Side-chain changes in a minibinder directed at flavodoxin

The target is flavodoxin from Planococcaceae.

Target sequence: MLQVLILYTSSTGHTEEIADLLEKQLDSRMCKVTSENFEMGDMETRHLLQFDGILFGTYTYDDGDLPFETDIFCDTLRTVDLTGKVVGVFGSGDTAYEQFCSAVDLMKMEFTQQNAQVIQHSVKIDLSPDTQEDLQSIKKLADEFQQTTLNLISLKETGNV

Starting binder sequence: MPDREEEEELYEEVRELLDTPDDMDGDFREILREFFEAFREILEFARDDPEERREFLARAIQRYYRRLKRTSKDDSDVELFKKIAIRMFRYIAR

Folding the sequences together gives this model.
């Protein structure tokens, strides 16, 4: 069974809604999902390493910067080597602001710098996930993440990593 | 609500930082002073509502952190703010 972490922070609940939908899209016969809402400074680096894949969610604050708690997470992340791990990134924002969901893009870069295999497709939702396009984007991330994680674990088991 | 001893220790620590002359960048000192005053106000008006305390402090942290990031030339000031903010948040989240 794939060990999956859905790790997110949410201010108004919008990022949590995406996390819940992602969990519902993952095949429960294939994935054992742990879903965690993180707060300031409570993540240990070894926790990330227990999982085969991580779906990471953050909101974007109104000026396009990372939320404080996400920036604190980055300090922890920079001490971790994620070689052999798959990461997908998602988040919510508000299209009223010029830098829509820029925290999602920043976190893709941060995870890439730590050697994760980052799924190219990311989920960026305006407020709540309530359109057909939103649901299709969520399904795409979940499907690609699950398949990529399965493929990578299969390579490790055959010694072809 | 966390106990009074921890609250008083936090206040003393921050007050000592603010009272130390010329060791701290003036912009950072002003940010820290305003942030500390906001924290005290939150404790007064939301003393009996932990969810409200958490919400207001999280927004205050974001506001002052962004101002700090735009004006700071010293990573040590940013790191100090992070430590203080985390400690304040843990204090009120209990």
């Amino acid at each position: 069974m794939l060990q999956v972490l859905i790790l997110y922070t949410s201010s108004t609940g919008h990022t949590e809604e995406i996390a819940d939908l992602l969990e519902k899209q993952l095949d429960s016969r294939m994935c054992k999902v742990t879903s965690e809402n993180f707060e300031m400074g409570d993540m240990e680096t070894r926790h990330l390493l227990q999982f085969d894949g991580i779906l990471f969610g953050t909101y974007t604050y109104d000026d396009g910067d990372l939320p404080f708690e996400t920036d604190i997470f980055c300090d922890t992340l920079r001490t971790v080597d994620l070689t052999g791990k798959v990461v997908g990134v998602f988040g919510s924002g508000d299209t009223a602001y010029e830098q829509f969901c820029s925290a999602v893009d920043l976190m893709k870069m941060e995870f890439t710098q730590q050697n994760a295999q980052v799924i190219q497709h990311s989920v960026k939702i305006d407020l709540s996930p309530d359109t057909q396009e939103d649901l299709q984007s969520i399904k795409k991330l979940a499907d690609e993440f699950q398949q990529t994680t399965l493929n990578l674990i299969s390579l490790k088991e055959t010694g072809n990593v | 609500m966390p106990d009074r001893e921890e609250e008083e220790e936090l206040y003393e620590e921050v007050r000592e930082l603010l009272d130390t002359p010329d060791d701290m960048d003036g912009d950072f000192r002003e940010i820290l002073r305003e942030f500390f005053e906001a924290f005290r106000e939150i404790l007064e008006f939301a003393r009996d509502d932990p969810e409200e305390r958490r919400e207001f402090l999280a927004r205050a942290i974001q506001r002052y952190y962004r101002r700090l990031k735009r004006t700071s030339k010293d990573d040590s000031d940013v790191e100090l703010f992070k430590k203080i903010a985390i400690r304040m948040f843990r204090y009120i989240a209990r």

All structures here are computed, and every effect on binding is a prediction drawn from them rather than a measurement.

1. The first candidate changes the binder by Ile61Met/Arg66Lys/Ile86Phe, and by the model it is less likely to bind than the starting design. Met61 still lies against target Met40 and Phe68, but Phe86 leaves target Phe68 and Ile72 for Met40 and Gly41, and Lys66 pairs with target Asp65 instead of Asp62 and Asp63. The binder shifts, and its Gln62 and Tyr65 lose their original hydrogen bonds, which new contacts apparently fail to offset. The start remains the working design.

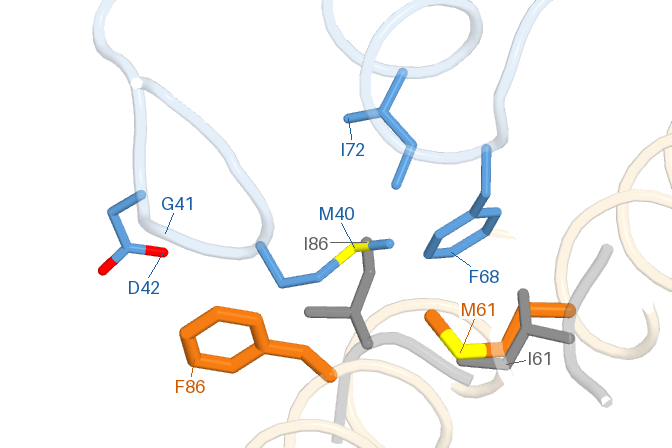
Ile86Phe and Ile61Met, with old side chains in gray and new ones in orange, beside target Met40, Gly41, Phe68 and Ile72 in blue. The close-ups each come from a single predicted structure, whose polar contacts are dashed; the discussion ignores those that don't recur across predictions.

2. Gln62Asn/Arg66Asp/Phe89Trp is expected to help. The shorter Asn62 keeps the hydrogen bond to the backbone of target Phe68 but loses that to Glu69. Trp89 may cover target Met40 more fully with its larger ring. Asp66 gives up arginine's salt bridges and sits near the like charge of target Asp65, so the contacts do not readily explain the gain. All three changes enter the working design.

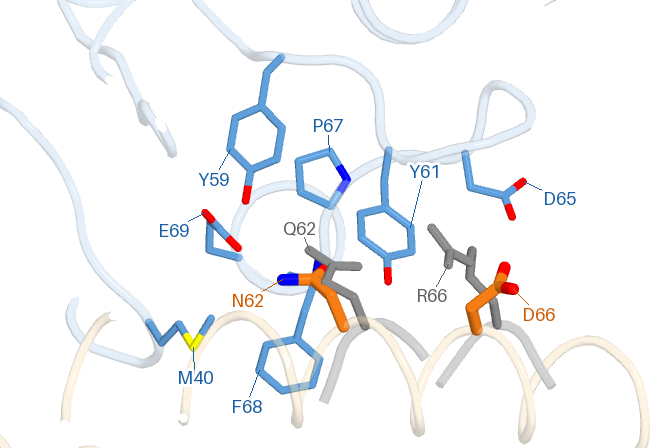
Gln62Asn and Arg66Asp with target Tyr61, Asp65, Phe68 and Glu69.

3. With Ile61Leu/Tyr65Phe/Ala85Thr, the model finds binding less likely. Leu61 and Thr85 keep the same target neighbors, but Phe65 lacks the hydroxyl that bonded to target Asp71, and binder Ile86 loses touch with target Phe68. These losses may outweigh new salt bridges from binder Arg54 and Lys82 to target Glu39 and Asp71, respectively. The changes are dropped.

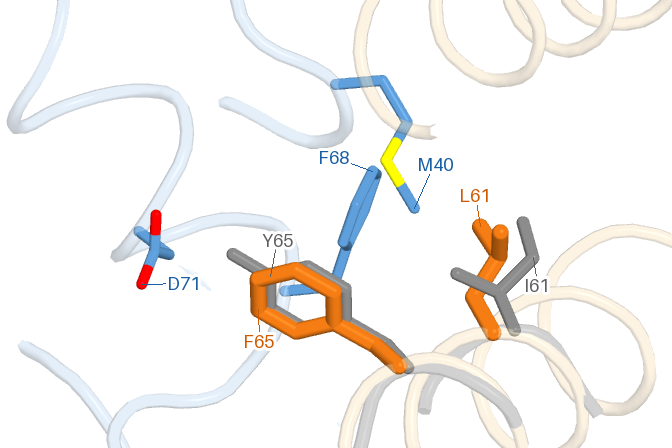
Tyr65Phe and Ile61Leu beside target Met40, Phe68 and Asp71.

4. Asn62Gln/Thr71Val/Trp89Tyr is expected to hurt. Gln62 makes the same contacts as asparagine, and binder position 71 has no lasting contact with the target before or after. Tyr89 stays on target Met40 and even adds a hydrogen bond to Glu39. The contacts leave the decline unexplained, and the working design stands.

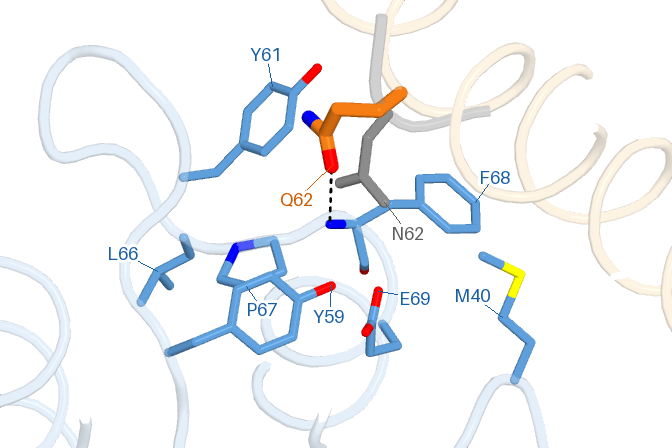
Asn62Gln among target Tyr59, Tyr61, Pro67 and Phe68.

5. A candidate carrying Tyr65Lys/Arg70Lys/Arg90Leu is far less likely to bind, by the model, and is discarded. It cannot be placed reliably on the target, so only the old contacts offer clues. Binder Arg70 and Arg90 do little at the working design's interface, whereas Tyr65 rests against target Phe68 and hydrogen-bonds to Asp71. Loss of the tyrosine is therefore the likeliest cause, though it is not tested alone.

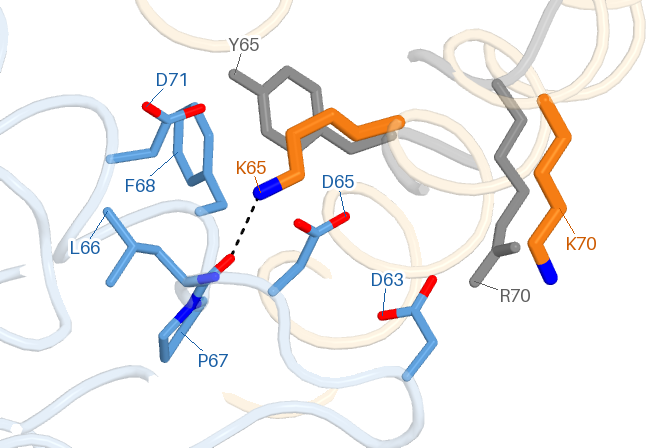
Tyr65Lys and Arg70Lys with target Asp65, Phe68 and Asp71.

6. The changes Asn62Tyr/Asp66Lys/Trp89Met lower the predicted likelihood of binding and are not kept. Tyr62 still meets target Tyr61 but no longer bonds to the Phe68 backbone. Lys66 moves from target Tyr61 to Asp63 without forming a salt bridge, while Met89 reaches target Phe68 as well as Met40. Removing the repulsion near target Asp65 seems insufficient to make up for what is lost.

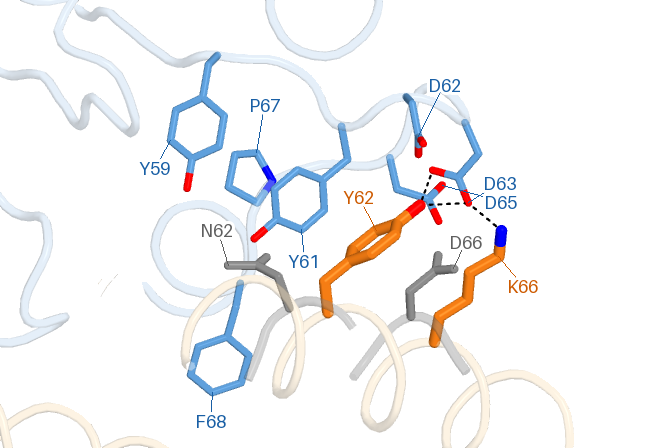
Asn62Tyr and Asp66Lys near target Tyr61, Asp63, Asp65 and Phe68.

7. Ala58Tyr/Phe81Tyr/Ala85Val leaves predicted binding about the same. Where Ala58 only grazed target Met40, tyrosine reaches target Ser11, Met40, Tyr59 and Glu69. Binder Tyr81 and Val85 remain on target Phe68, although binder Ile86 loses that contact. Gains and losses may cancel, or the added contact may simply be worth little. The working design is unchanged.

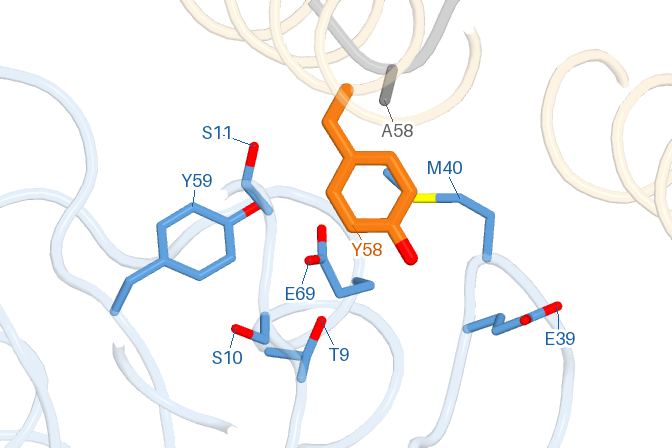
Ala58Tyr among target Ser11, Met40, Tyr59 and Glu69.

8. Asp66Glu/Lys82Ala/Ile86Asn is expected to hurt greatly, and no dependable complex emerges. In the working design, which is retained, Lys82 lays its hydrocarbon stem against target Phe68 and Ile72 and pairs its charge with Asp75. Alanine is too short to do the same, and Asn86 puts a polar amide where isoleucine met target Phe68. Together they plausibly leave this hydrophobic patch poorly covered.

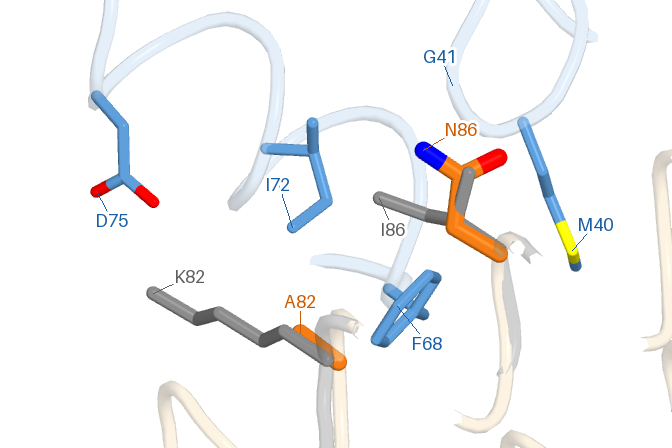
Lys82Ala and Ile86Asn, laid onto the working design's pose, with target Phe68, Ile72 and Asp75.

9. By the model, Asn62Leu/Tyr65Phe/Arg70Tyr makes binding much less likely, and the candidate is set aside. Its position on the target is uncertain, but the side chains of Leu62 and Phe65 cannot supply the former hydrogen bonds to the target's Phe68 backbone and Asp71. Since Arg70 only brushed target Asp65, the missing polar groups are the more probable explanation.

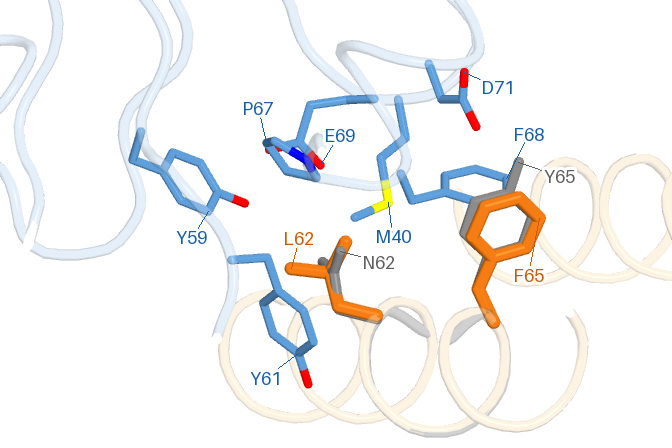
Asn62Leu and Tyr65Phe, superimposed on the working design's pose, with target Tyr61, Phe68 and Asp71.

10. The pair Arg70Glu/Lys82Gln is expected to hurt. Gln82 preserves the contact with target Phe68 and Ile72 but forfeits the salt bridge to Asp75, and Glu70 makes no persistent contact. Binder Glu79 no longer sits near the like charge of target Asp75, yet this relief does not rescue the candidate. Positive charge facing this acidic surface appears useful, and neither change is adopted.

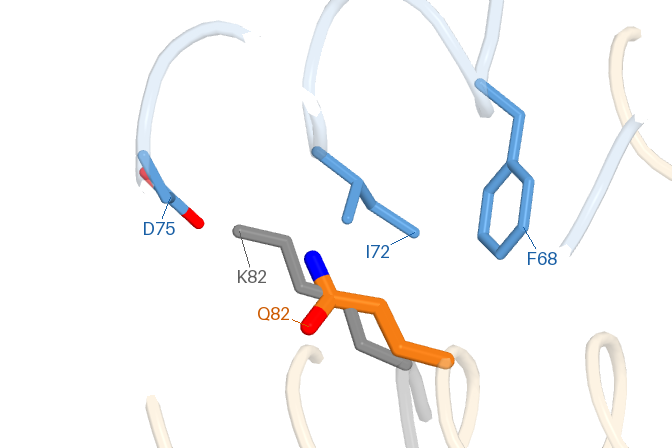
Lys82Gln beside target Phe68, Ile72 and Asp75.

11. Arg63Glu/Lys82Glu/Ile86Gln gives a candidate far less likely to bind, with no trustworthy placement in the model. Glu82 would face target Asp75 with a like charge, and Gln86 would bring a polar group to target Phe68. Binder Arg63 bonded to target Tyr61 through a backbone hydrogen bond, so the effect of replacing its side chain is harder to judge. The working design stays.

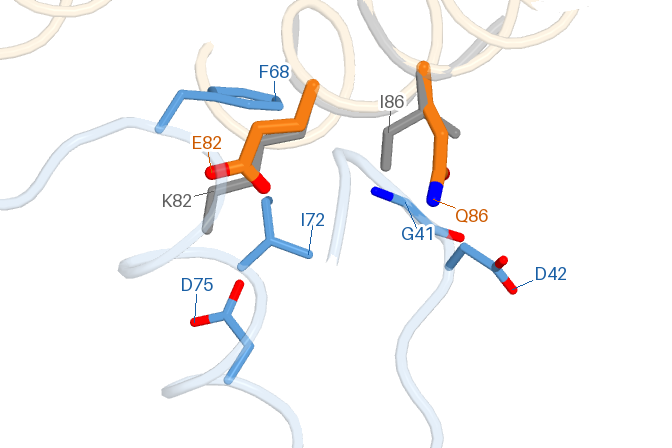
Lys82Glu and Ile86Gln, overlaid on the working design's pose, with target Phe68, Ile72 and Asp75.

12. Arg59Lys/Arg63Leu/Lys82Glu is expected to hurt severely and is not carried forward. The bound arrangement is again unresolved, this time with binder Ile86 intact. Arg59 made only marginal contact with target Tyr61, so suspicion falls on the charge reversal opposite target Asp75. Both candidates with Glu82 also replace binder Arg63, however, and the two effects cannot be separated.

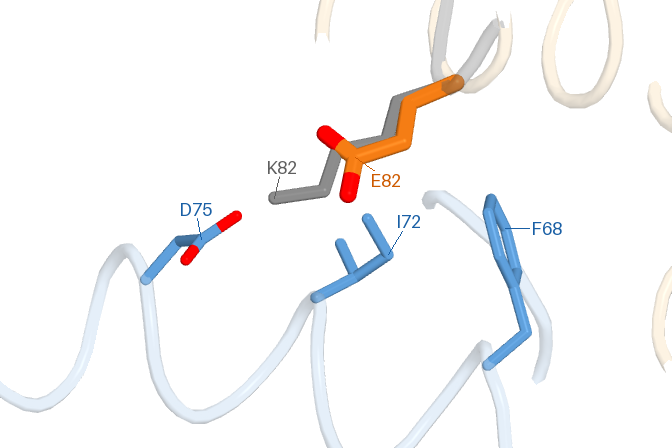
Lys82Glu, placed on the working design's pose, with target Phe68, Ile72 and Asp75.

13. After Ile61Leu/Asn62Met, the model rates binding much less likely and settles on no reliable complex. Methionine cannot reproduce asparagine's hydrogen bond to the backbone of target Phe68. Leu61 kept its contacts with target Met40 and Phe68 in candidate 3, but that candidate also fared worse, so its different branching may contribute. Both changes are rejected.

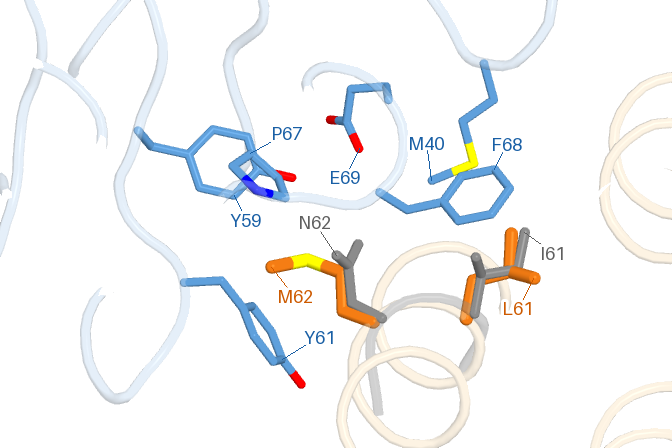
Asn62Met and Ile61Leu, laid onto the working design's pose, with target Met40, Tyr61 and Phe68.

14. Arg63Phe/Lys69Glu/Phe81Thr is expected to hurt considerably, and its contacts cannot be assigned with confidence. Glu69 would turn a salt bridge with target Asp71 into a repulsion, while Thr81 removes an aromatic ring from beside target Phe68. Either could account for the result, as could the further loss of positive charge at binder position 63. None is retained.

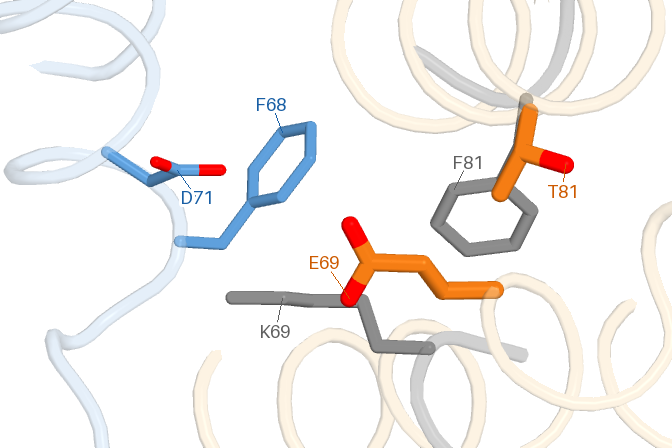
Lys69Glu and Phe81Thr with target Phe68 and Asp71.

15. With Ala58His/Asp66His, the candidate is far more likely to bind, by the model. His58 extends to target Ser11, Met40 and Glu69 and forms hydrogen bonds with Tyr59 and Glu69, which the Tyr58 of candidate 7 did not. His66 removes the like charge beside target Asp65, lies against Tyr61, Asp65 and Pro67, and bonds to the backbone of target Leu66. A compact ring able to donate and accept hydrogen bonds seems to suit both sites, although their shares of the gain are unknown. This becomes the working design.

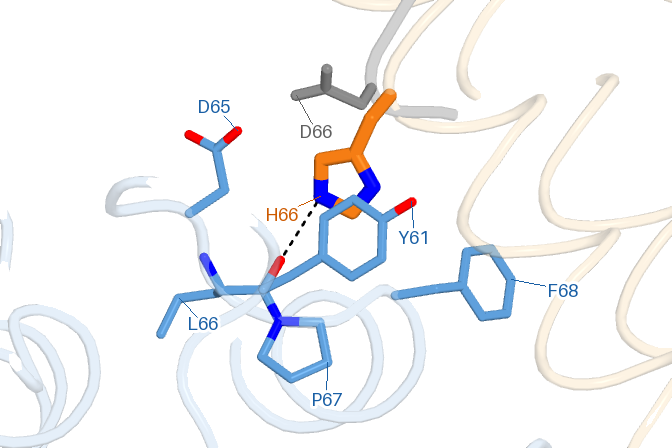
Asp66His among target Tyr61, Asp65, Leu66 and Pro67.

16. Ile86Val/Arg90Tyr is expected to make little difference. Val86 keeps target Phe68 and exchanges Ile72 for Gly41. Tyr90 trades a salt bridge with target Asp42 for a hydrogen bond to that residue's backbone and contact with Gly41. These look like roughly even exchanges, and the working design keeps Ile86 and Arg90.

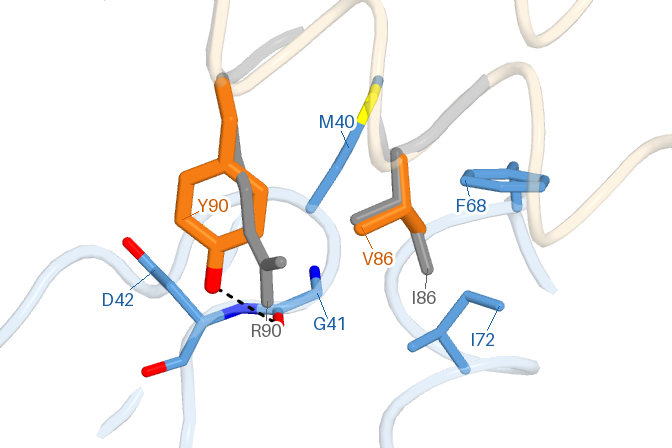
Ile86Val and Arg90Tyr near target Gly41, Asp42, Phe68 and Ile72.

17. Asn62Val/Tyr65Asn/Trp89Phe sharply reduces the modelled likelihood of binding and yields no credible bound structure. Val62 cannot maintain the hydrogen bonds to target Glu69 and the Phe68 backbone. Asn65 is probably too short to span target Phe68 and Asp71 as tyrosine did, and Phe89 offers less surface to target Glu39 and Met40. The changes are discarded.

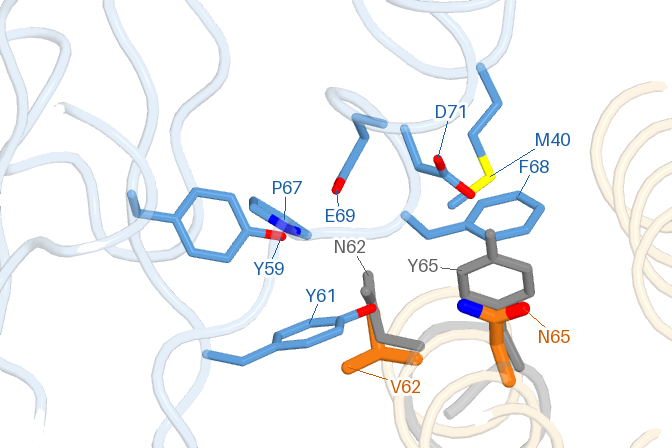
Asn62Val and Tyr65Asn with target Tyr61, Phe68, Glu69 and Asp71.

The best design overall is candidate 15, which differs from the start by Ala58His/Gln62Asn/Arg66His/Phe89Trp. By the model it is far more likely to bind than the starting design, and its interface is predicted with confidence.

Final binder sequence: MPDREEEEELYEEVRELLDTPDDMDGDFREILREFFEAFREILEFARDDPEERREFLHRAINRYYHRLKRTSKDDSDVELFKKIAIRMWRYIAR

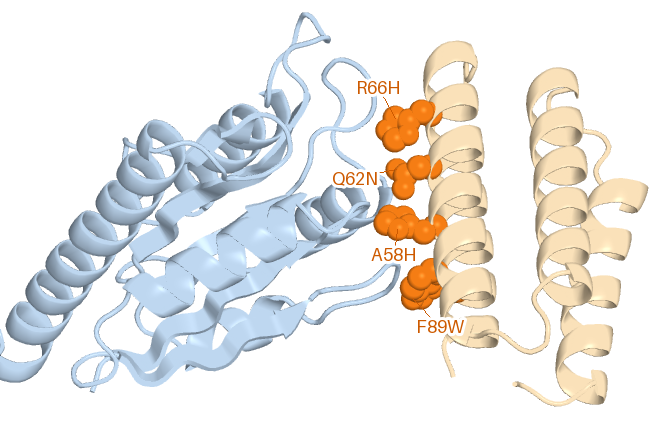
The final complex, with the target in pale blue, the binder in pale orange and side chains that differ from the start as orange spheres.

The predictions favor a binder whose third and fourth helices enclose target Phe68 and cover the neighboring Met40 and Ile72. Binder Ile61, Tyr65, Phe81, Ala85, Ile86 and the stem of Lys82 provide this nonpolar surface, with Trp89 over target Met40. Conservative replacements such as Tyr81, Val85 and Val86 appear tolerated in the combinations tried, as does tyrosine at binder position 90.

Around this core, the predictions favor well-placed hydrogen bonds and complementary charge. These come from histidines at binder positions 58 and 66, a short amide at 62 directed at the target's Phe68 backbone, a tyrosine hydroxyl at 65 for target Asp71, and lysines at 69 and 82 opposite target Asp71 and Asp75. They disfavor hydrophobic or aromatic residues at binder position 62, replacement of Tyr65 or Lys82, an acidic residue at 69, threonine at 81 and polar amides at 86. Because every candidate combines several changes, these preferences remain inferences about individual positions, best supported where a pattern recurs, as it does at binder positions 62, 65 and 82.